Researcher: The target is a DUF1496 domain-containing protein from Methylobacterium: MRLALPLLAALTVAALSRPAGAETIVNERFGCHTQEVTDRLFKLVMAGEEEAFGQLLKVSLASGECRSWKLGEEVRLENRTMTYGCIALKDSQDRCYWTPLSAIEKAN

The starting antibody Fv, numbered sequentially along each chain, is: VH: QVQLVQSGAEVKKPGSSVKVSCKASGYTFTSLNISWVRQAPGQGLEYLGIISLDKGDTNYNEKFKGRVTITADKSTSTAYMELSSLRSEDTAVYYCARAFRVMTLIVHYFDVWGQGTMVTVSS VL: DVVMTQSPLSLPVTLGQPASISCRSSQSLEDGYIDTFLYWFQQRPGQSPRRLIYEGNDRASGVPDRFSGSGSGTDFTLKISRVEAEDVGVYYCMQSLGDSATFGQGTKLEIK

Predicted structure:
Amino acid sequence: MRLALPLLAALTVAALSRPAGAETIVNERFGCHTQEVTDRLFKLVMAGEEEAFGQLLKVSLASGECRSWKLGEEVRLENRTMTYGCIALKDSQDRCYWTPLSAIEKAN
Amino acid sequence: QVQLVQSGAEVKKPGSSVKVSCKASGYTFTSLNISWVRQAPGQGLEYLGIISLDKGDTNYNEKFKGRVTITADKSTSTAYMELSSLRSEDTAVYYCARAFRVMTLIVHYFDVWGQGTMVTVSS
Amino acid sequence: DVVMTQSPLSLPVTLGQPASISCRSSQSLEDGYIDTFLYWFQQRPGQSPRRLIYEGNDRASGVPDRFSGSGSGTDFTLKISRVEAEDVGVYYCMQSLGDSATFGQGTKLEIK
């Protein structure tokens, strides 16, 4: 009885818990290795500077500076600010990408 | 300088279809998106859907899915909204407005609106 | 489905006095600074809507500084510090969280 209770409770907690820093993409966004590039791209799109946004995004995706995130991808969160998280594919050795936190956080 | 110009008013019978056009001009943008919004007389605004003019990708308000079709002609910078199986409650002014879409991020700028197209559905 | 609720629906105001319009969403619109998806529009009689505020608190180009937006989460406010005759019309809040846009019912501002 004593061993079964602790084991059952531990299994229940383990089934509901995640490792620290593990996240799932819940909104598709783009992110970049350099936080300044990510910030520039989102300022351009929110300000309506769509030609400049498209040019910068195209070059940044082609160079590998930025990537797009697909719904359901498993990522690790390495660092964050108030608005961005630096995330990478969970099992990769990639440098993380500064991505809006909305990519991994659902709106309430 | 950016302008959205819509087609003229329409009078339609119940059960028919209407197709409204929205021509964009005065811009040099490569990824223009057009949203459609309607307003019944004395009522509020209601979103219908969006299209990317360059890719043709669409997204619809679920309420209108199956009755609304949004299309585009990139060569003429024109978006079209077609509403089928018209009912009297579809009587409204239909607006197009400028928007932006990248991945699942939609930015409804709605900084530029067409002049509106009155669609009247009556017997 | 996000429901947007405005109050009041009718707002008679004396010229030169402040006005305040409230908008409440059925779920949080806060998604970080760059993803705040709350907008305010003005529709003057007989005209197409005009954007006043984007991203919750940023004034659109050409909008007078007497208009300001504030709020976060589920509660947002449009303020007019001194109402002018040209401000007569209907004001709408709008959310665009996800792939659809949803408007509030509108607030009719009138000069009393």

Modeller: Every structure and effect described here comes from computational prediction, not measurement.

Researcher: Is the variant with VH methionine 103 to lysine likely to gain or lose affinity?

Modeller: Met103, in CDR-H3, rests against the target's Glu28, Arg29, Phe30 and Ser68. The variant is predicted to lose affinity, and it has no reliable bound arrangement. A positive charge may be unwelcome beside Arg29 and Phe30, even with Glu28 nearby.

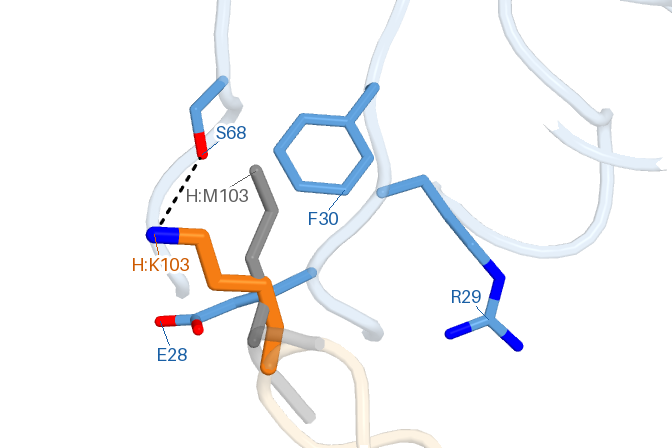
VH methionine 103 to lysine, with the old side chain gray, the new one orange, and target Glu28, Arg29, Phe30 and Ser68 blue. These views use one predicted model apiece and draw its polar contacts as dashes; the text counts only contacts that most of the models share.

Researcher: How would VH phenylalanine 100 to isoleucine change engagement with the target?

Modeller: This CDR-H3 ring lies against target Val45, Glu50 and Phe53. The replacement weakens predicted engagement and leaves the binder's placement uncertain. Isoleucine is also hydrophobic, so the site probably favors the reach and flat face of the ring.

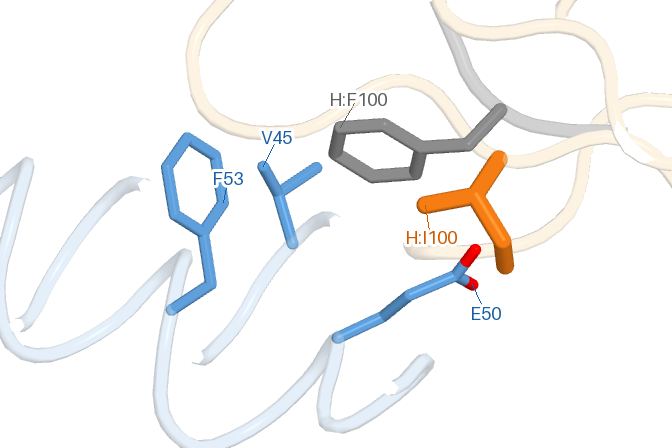
VH phenylalanine 100 to isoleucine, overlaid on the parent's pose, with target Val45, Glu50 and Phe53.

Researcher: Should I expect VL phenylalanine 37 to glutamine to boost binding?

Modeller: Phe37, in CDR-L1, touches target Met46. A boost is predicted, and this variant becomes the parent sequence. Gln37 keeps that contact, and VL Tyr54 now meets Met46 too. A slimmer, more flexible side chain may let its neighbors settle around the methionine.

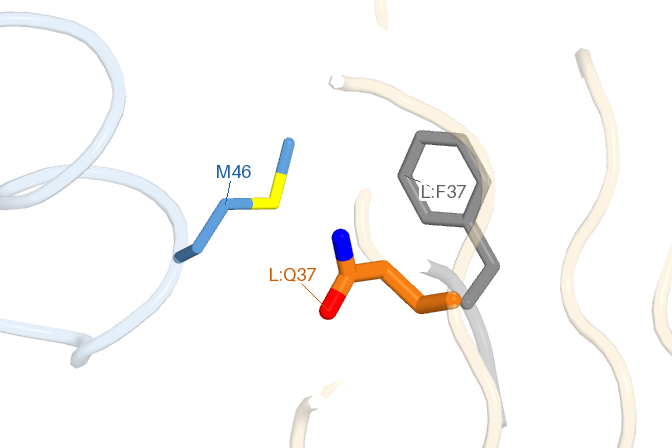
VL phenylalanine 37 to glutamine beside target Met46, with the earlier binder overlaid on the new pose.

Researcher: Does VH asparagine 33 to leucine make the binder less effective?

Modeller: Asn33, in CDR-H1, has no consistent contact with the target. The variant is predicted to bind more effectively, so the replacement is carried forward. Leu33 has no consistent contact either, and VL Tyr33 loses its packing against target Glu105. The contacts do not explain the gain.

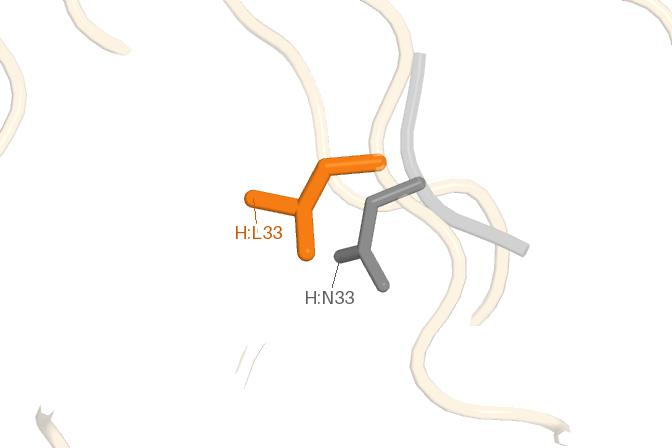
VH asparagine 33 to leucine, with no target residue near enough to show.

Researcher: How does the variant with VL tyrosine 33 to aspartate compare with the parent sequence?

Modeller: This CDR-L1 tyrosine touches target Ser102 and Ala107 and hydrogen bonds to the backbone of Glu105. The variant falls short in predicted affinity. Asp33 bonds to Ser102, while VL Asp35 loses its own bond to that serine. VH Tyr109 gains contacts with target Met46, Ala47 and the Gly48 backbone, but these apparently cannot make up for the missing ring and the disturbance to Asp35.

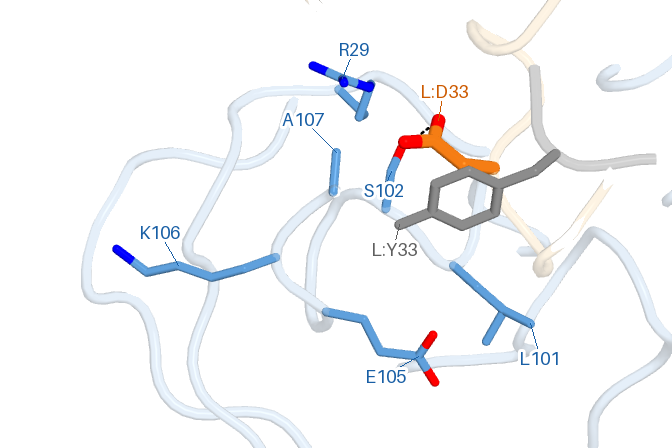
VL tyrosine 33 to aspartate, with target residues including Arg29, Ser102, Glu105 and Ala107.

Researcher: Assess whether VL aspartate 35 to glycine is likely to raise or lower affinity.

Modeller: Asp35, in CDR-L1, forms a salt bridge with target Arg29 and a hydrogen bond with Ser102. A large loss is predicted, with no dependable model of the complex. Glycine can supply neither side-chain interaction, and it may also loosen the loop.

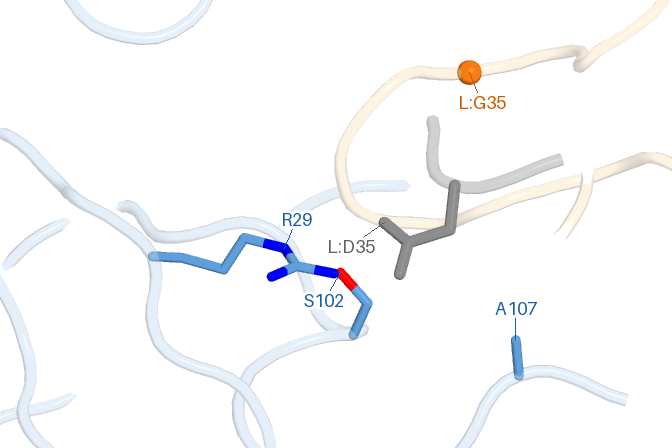
VL aspartate 35 to glycine, overlaid on the parent's pose, with target Arg29, Ser102 and Ala107.

Researcher: What would VH valine 107 to tryptophan do to engagement?

Modeller: Val107, in CDR-H3, sits against target Met46. Modelled engagement weakens sharply, and the new contacts cannot be assigned with confidence. Several binder side chains already surround Met46, so there is probably too little room for an indole ring.

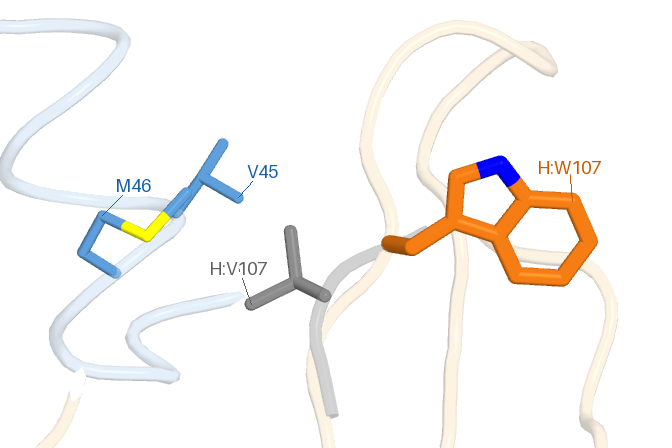
VH valine 107 to tryptophan, with target Val45 and Met46.

Researcher: Should I expect stronger binding from VH arginine 98 to tyrosine?

Modeller: Arg98, at the base of CDR-H3, makes a salt bridge with target Glu50. Expect a steep decline, with no clear docking position for the variant. Losing the charge pair is a likely cause, although a poor fit of the rigid ring could contribute.

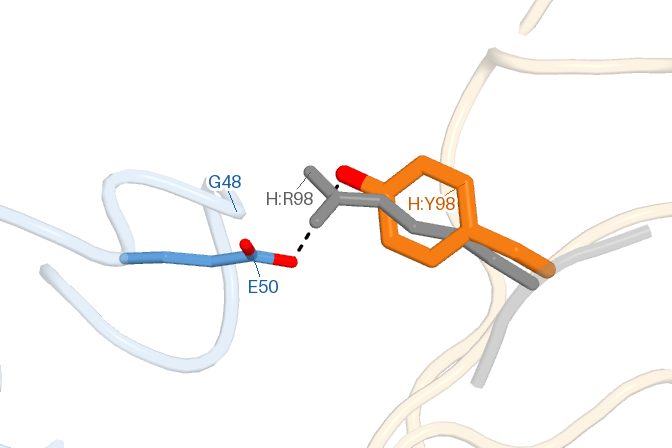
VH arginine 98 to tyrosine, with target Gly48 and Glu50.

Researcher: Does VL tyrosine 54 to leucine render the binder less effective?

Modeller: Tyr54 is a framework residue that covers target Met46 and Ala47. The variant is predicted to be less effective. Leu54 still touches Ala47 but loses Met46, which suggests that spanning both takes a broader side chain.

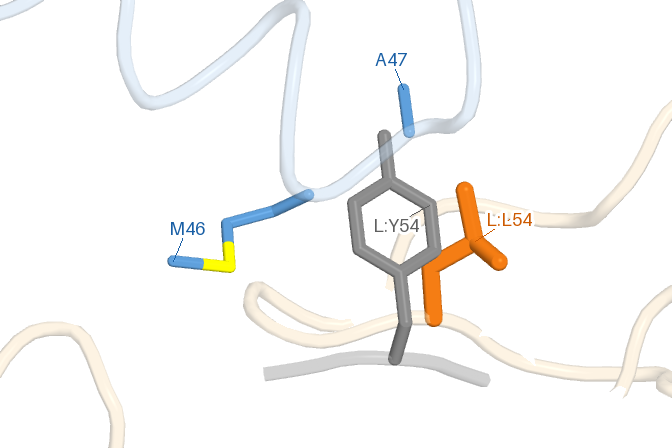
VL tyrosine 54 to leucine, with target Met46 and Ala47.

Researcher: Where does the variant with VL glutamate 55 to tyrosine stand against the parent sequence?

Modeller: Glu55, in CDR-L2, also lies against target Met46. Computed affinity falls far short, and the bound geometry is unresolved. The ring may crowd Met46, and removing a negative charge near target Lys43 may add to the cost.

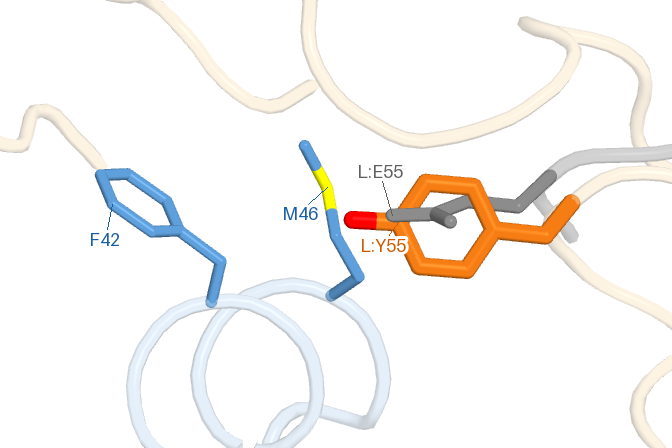
VL glutamate 55 to tyrosine, with target Phe42 and Met46.

Researcher: Is affinity likely to rise or fall with VH phenylalanine 29 to tyrosine?

Modeller: Phe29, in CDR-H1, contacts target Glu50 and Gly54. Affinity is predicted to fall heavily, and no trustworthy pose emerges. Tyrosine adds only a hydroxyl, so the tip of the ring may sit where there is neither space nor a hydrogen-bond partner for one.

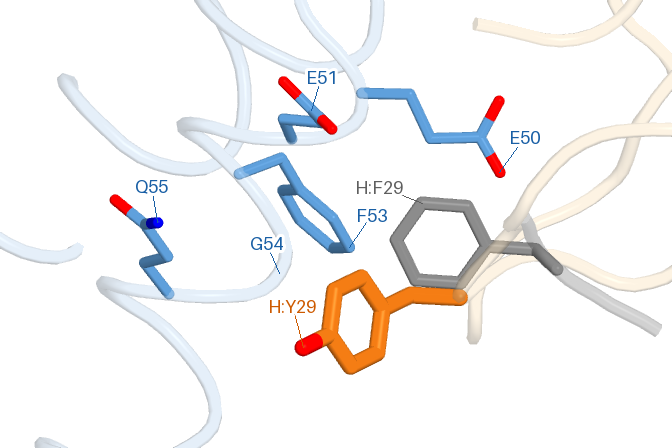
VH phenylalanine 29 to tyrosine, with target Glu50, Glu51, Phe53, Gly54 and Gln55.

Researcher: How would VH arginine 98 to serine alter engagement?

Modeller: The parent sequence still pairs Arg98 with target Glu50. Predicted engagement is much weaker, and again the binder cannot be placed reliably. Since small serine and bulky tyrosine both do badly, the lost salt bridge is a better explanation than crowding.

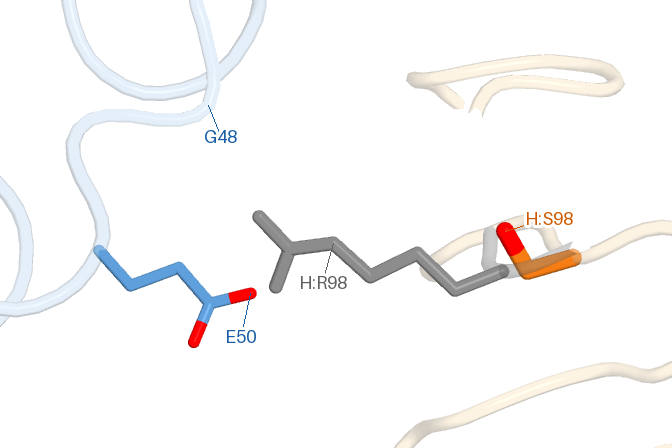
VH arginine 98 to serine, with target Gly48 and Glu50.

Researcher: Is a boost likely from VH tyrosine 109 to asparagine?

Modeller: In the parent sequence, this CDR-H3 tyrosine leans on target Gly48. A boost in binding is predicted, and the replacement is kept. Asn109 hydrogen bonds to the backbone of target Val45 and Met46. VL Arg51 also gains a bond to the Met46 backbone, and VL Ile34 reaches target Thr83. The end of a helix often exposes backbone carbonyls, and a short amide probably suits those here while letting VL draw closer.

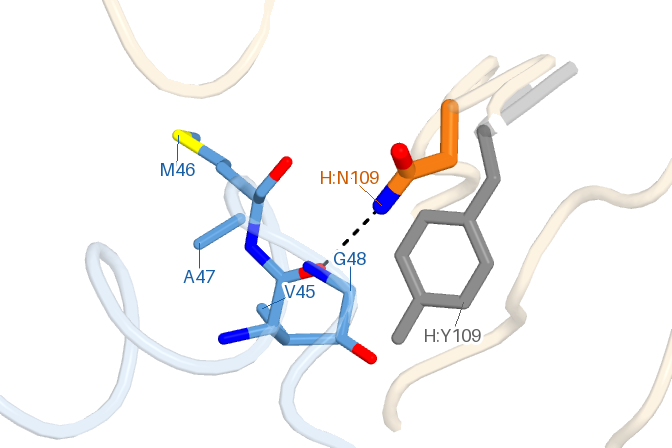
VH tyrosine 109 to asparagine, with target Val45, Met46, Ala47 and Gly48.

Researcher: Is the binder less effective with VL tyrosine 54 to tryptophan?

Modeller: Tyr54 still spans target Met46 and Ala47. Predicted binding is about equally effective, so the parent sequence stays as it is. Trp54 keeps both contacts. Taken with the leucine variant, this suggests that an aromatic face is useful here, while extra ring area adds little.

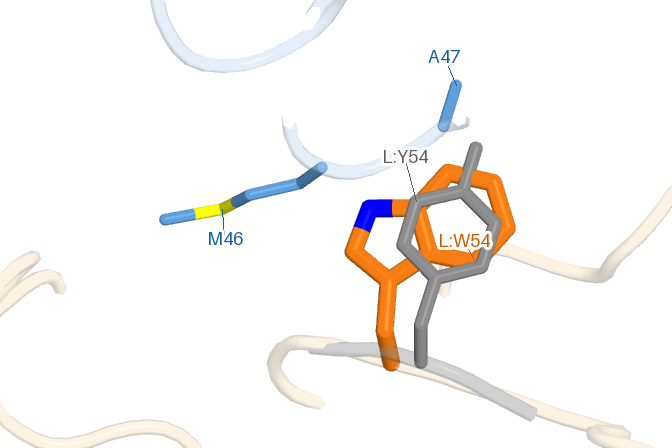
VL tyrosine 54 to tryptophan, with target Met46 and Ala47.

Researcher: How does the variant with VH aspartate 111 to glycine compare in affinity?

Modeller: Asp111, in CDR-H3, only grazes target Ala47 and Gly48. The variant is predicted to fall short of the parent sequence, and Gly111 makes no persistent target contact. So faint a contact hardly explains the loss, but the aspartate may help hold the base of the loop in shape.

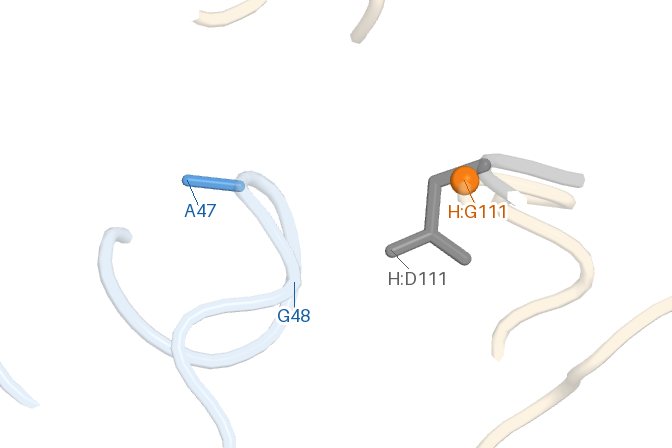
VH aspartate 111 to glycine, with target Ala47 and Gly48.

Researcher: Would the variant with VL isoleucine 34 to proline gain or lose affinity?

Modeller: Ile34, in CDR-L1, touches target Phe42, Met46, Thr83, Tyr84 and Pro100. The variant is predicted to gain affinity and becomes the parent sequence. Pro34 retains only Phe42 and Pro100, so its own contacts do not account for the gain. Proline restricts the backbone and may hold the loop in a shape that suits the target.

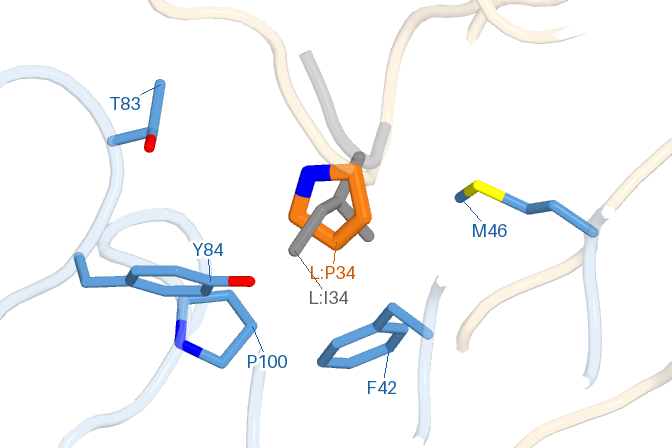
VL isoleucine 34 to proline, with target Phe42, Met46, Thr83, Tyr84 and Pro100.

Researcher: Which design is best overall?

Modeller: It combines VH asparagine 33 to leucine, VH tyrosine 109 to asparagine, VL isoleucine 34 to proline and VL phenylalanine 37 to glutamine. Its predicted binding is far better than that of the starting design, and its interface is modelled with confidence.

Its sequence is: VH: QVQLVQSGAEVKKPGSSVKVSCKASGYTFTSLLISWVRQAPGQGLEYLGIISLDKGDTNYNEKFKGRVTITADKSTSTAYMELSSLRSEDTAVYYCARAFRVMTLIVHNFDVWGQGTMVTVSS VL: DVVMTQSPLSLPVTLGQPASISCRSSQSLEDGYPDTQLYWFQQRPGQSPRRLIYEGNDRASGVPDRFSGSGSGTDFTLKISRVEAEDVGVYYCMQSLGDSATFGQGTKLEIK

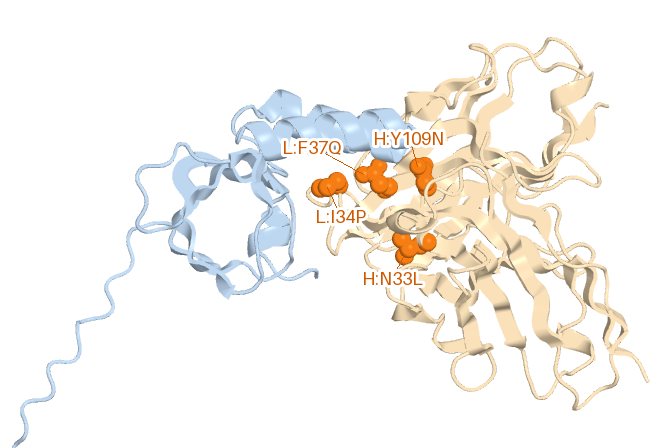
The whole final complex, with the target pale blue, the binder pale orange, and side chains that differ from the start as orange spheres.

Researcher: What does this target want from a binder?

Modeller: The predictions favor charged anchors on both chains: VH Arg98 against target Glu50, and VL Asp35 against target Arg29. In the final model, VL Glu55 also pairs with target Lys43. Every replacement tried at these positions carries a large predicted cost.

They also favor a closely fitted hydrophobic CDR-H3. VH Phe100 offers a ring to target Val45, and VH Met103 lays an uncharged chain along target Glu28 to Phe30. VH Val102 and Leu105 extend that surface and VH Thr104 bonds to target Glu28 and Arg29, though no variant tests those residues.

Around target Met46, the preference is for compact or slender side chains at VH 107 and VL 37, an aromatic at VL 54, and a short hydrogen-bond donor at VH 109 to meet the target's backbone. In CDR-L1, proline is favored at position 34, beside Tyr33, which in the final model rests on target Phe42, Thr83 and Tyr84. VH Leu33 and Asp111 are preferred despite little or no direct contact.

The predictions argue against removing the charge pairs, placing large rings at VH 107 or VL 55, adding a hydroxyl to VH Phe29, or putting lysine at VH 103. They also discourage trading the rings at VH 100, VL 33 and VL 54 for smaller side chains.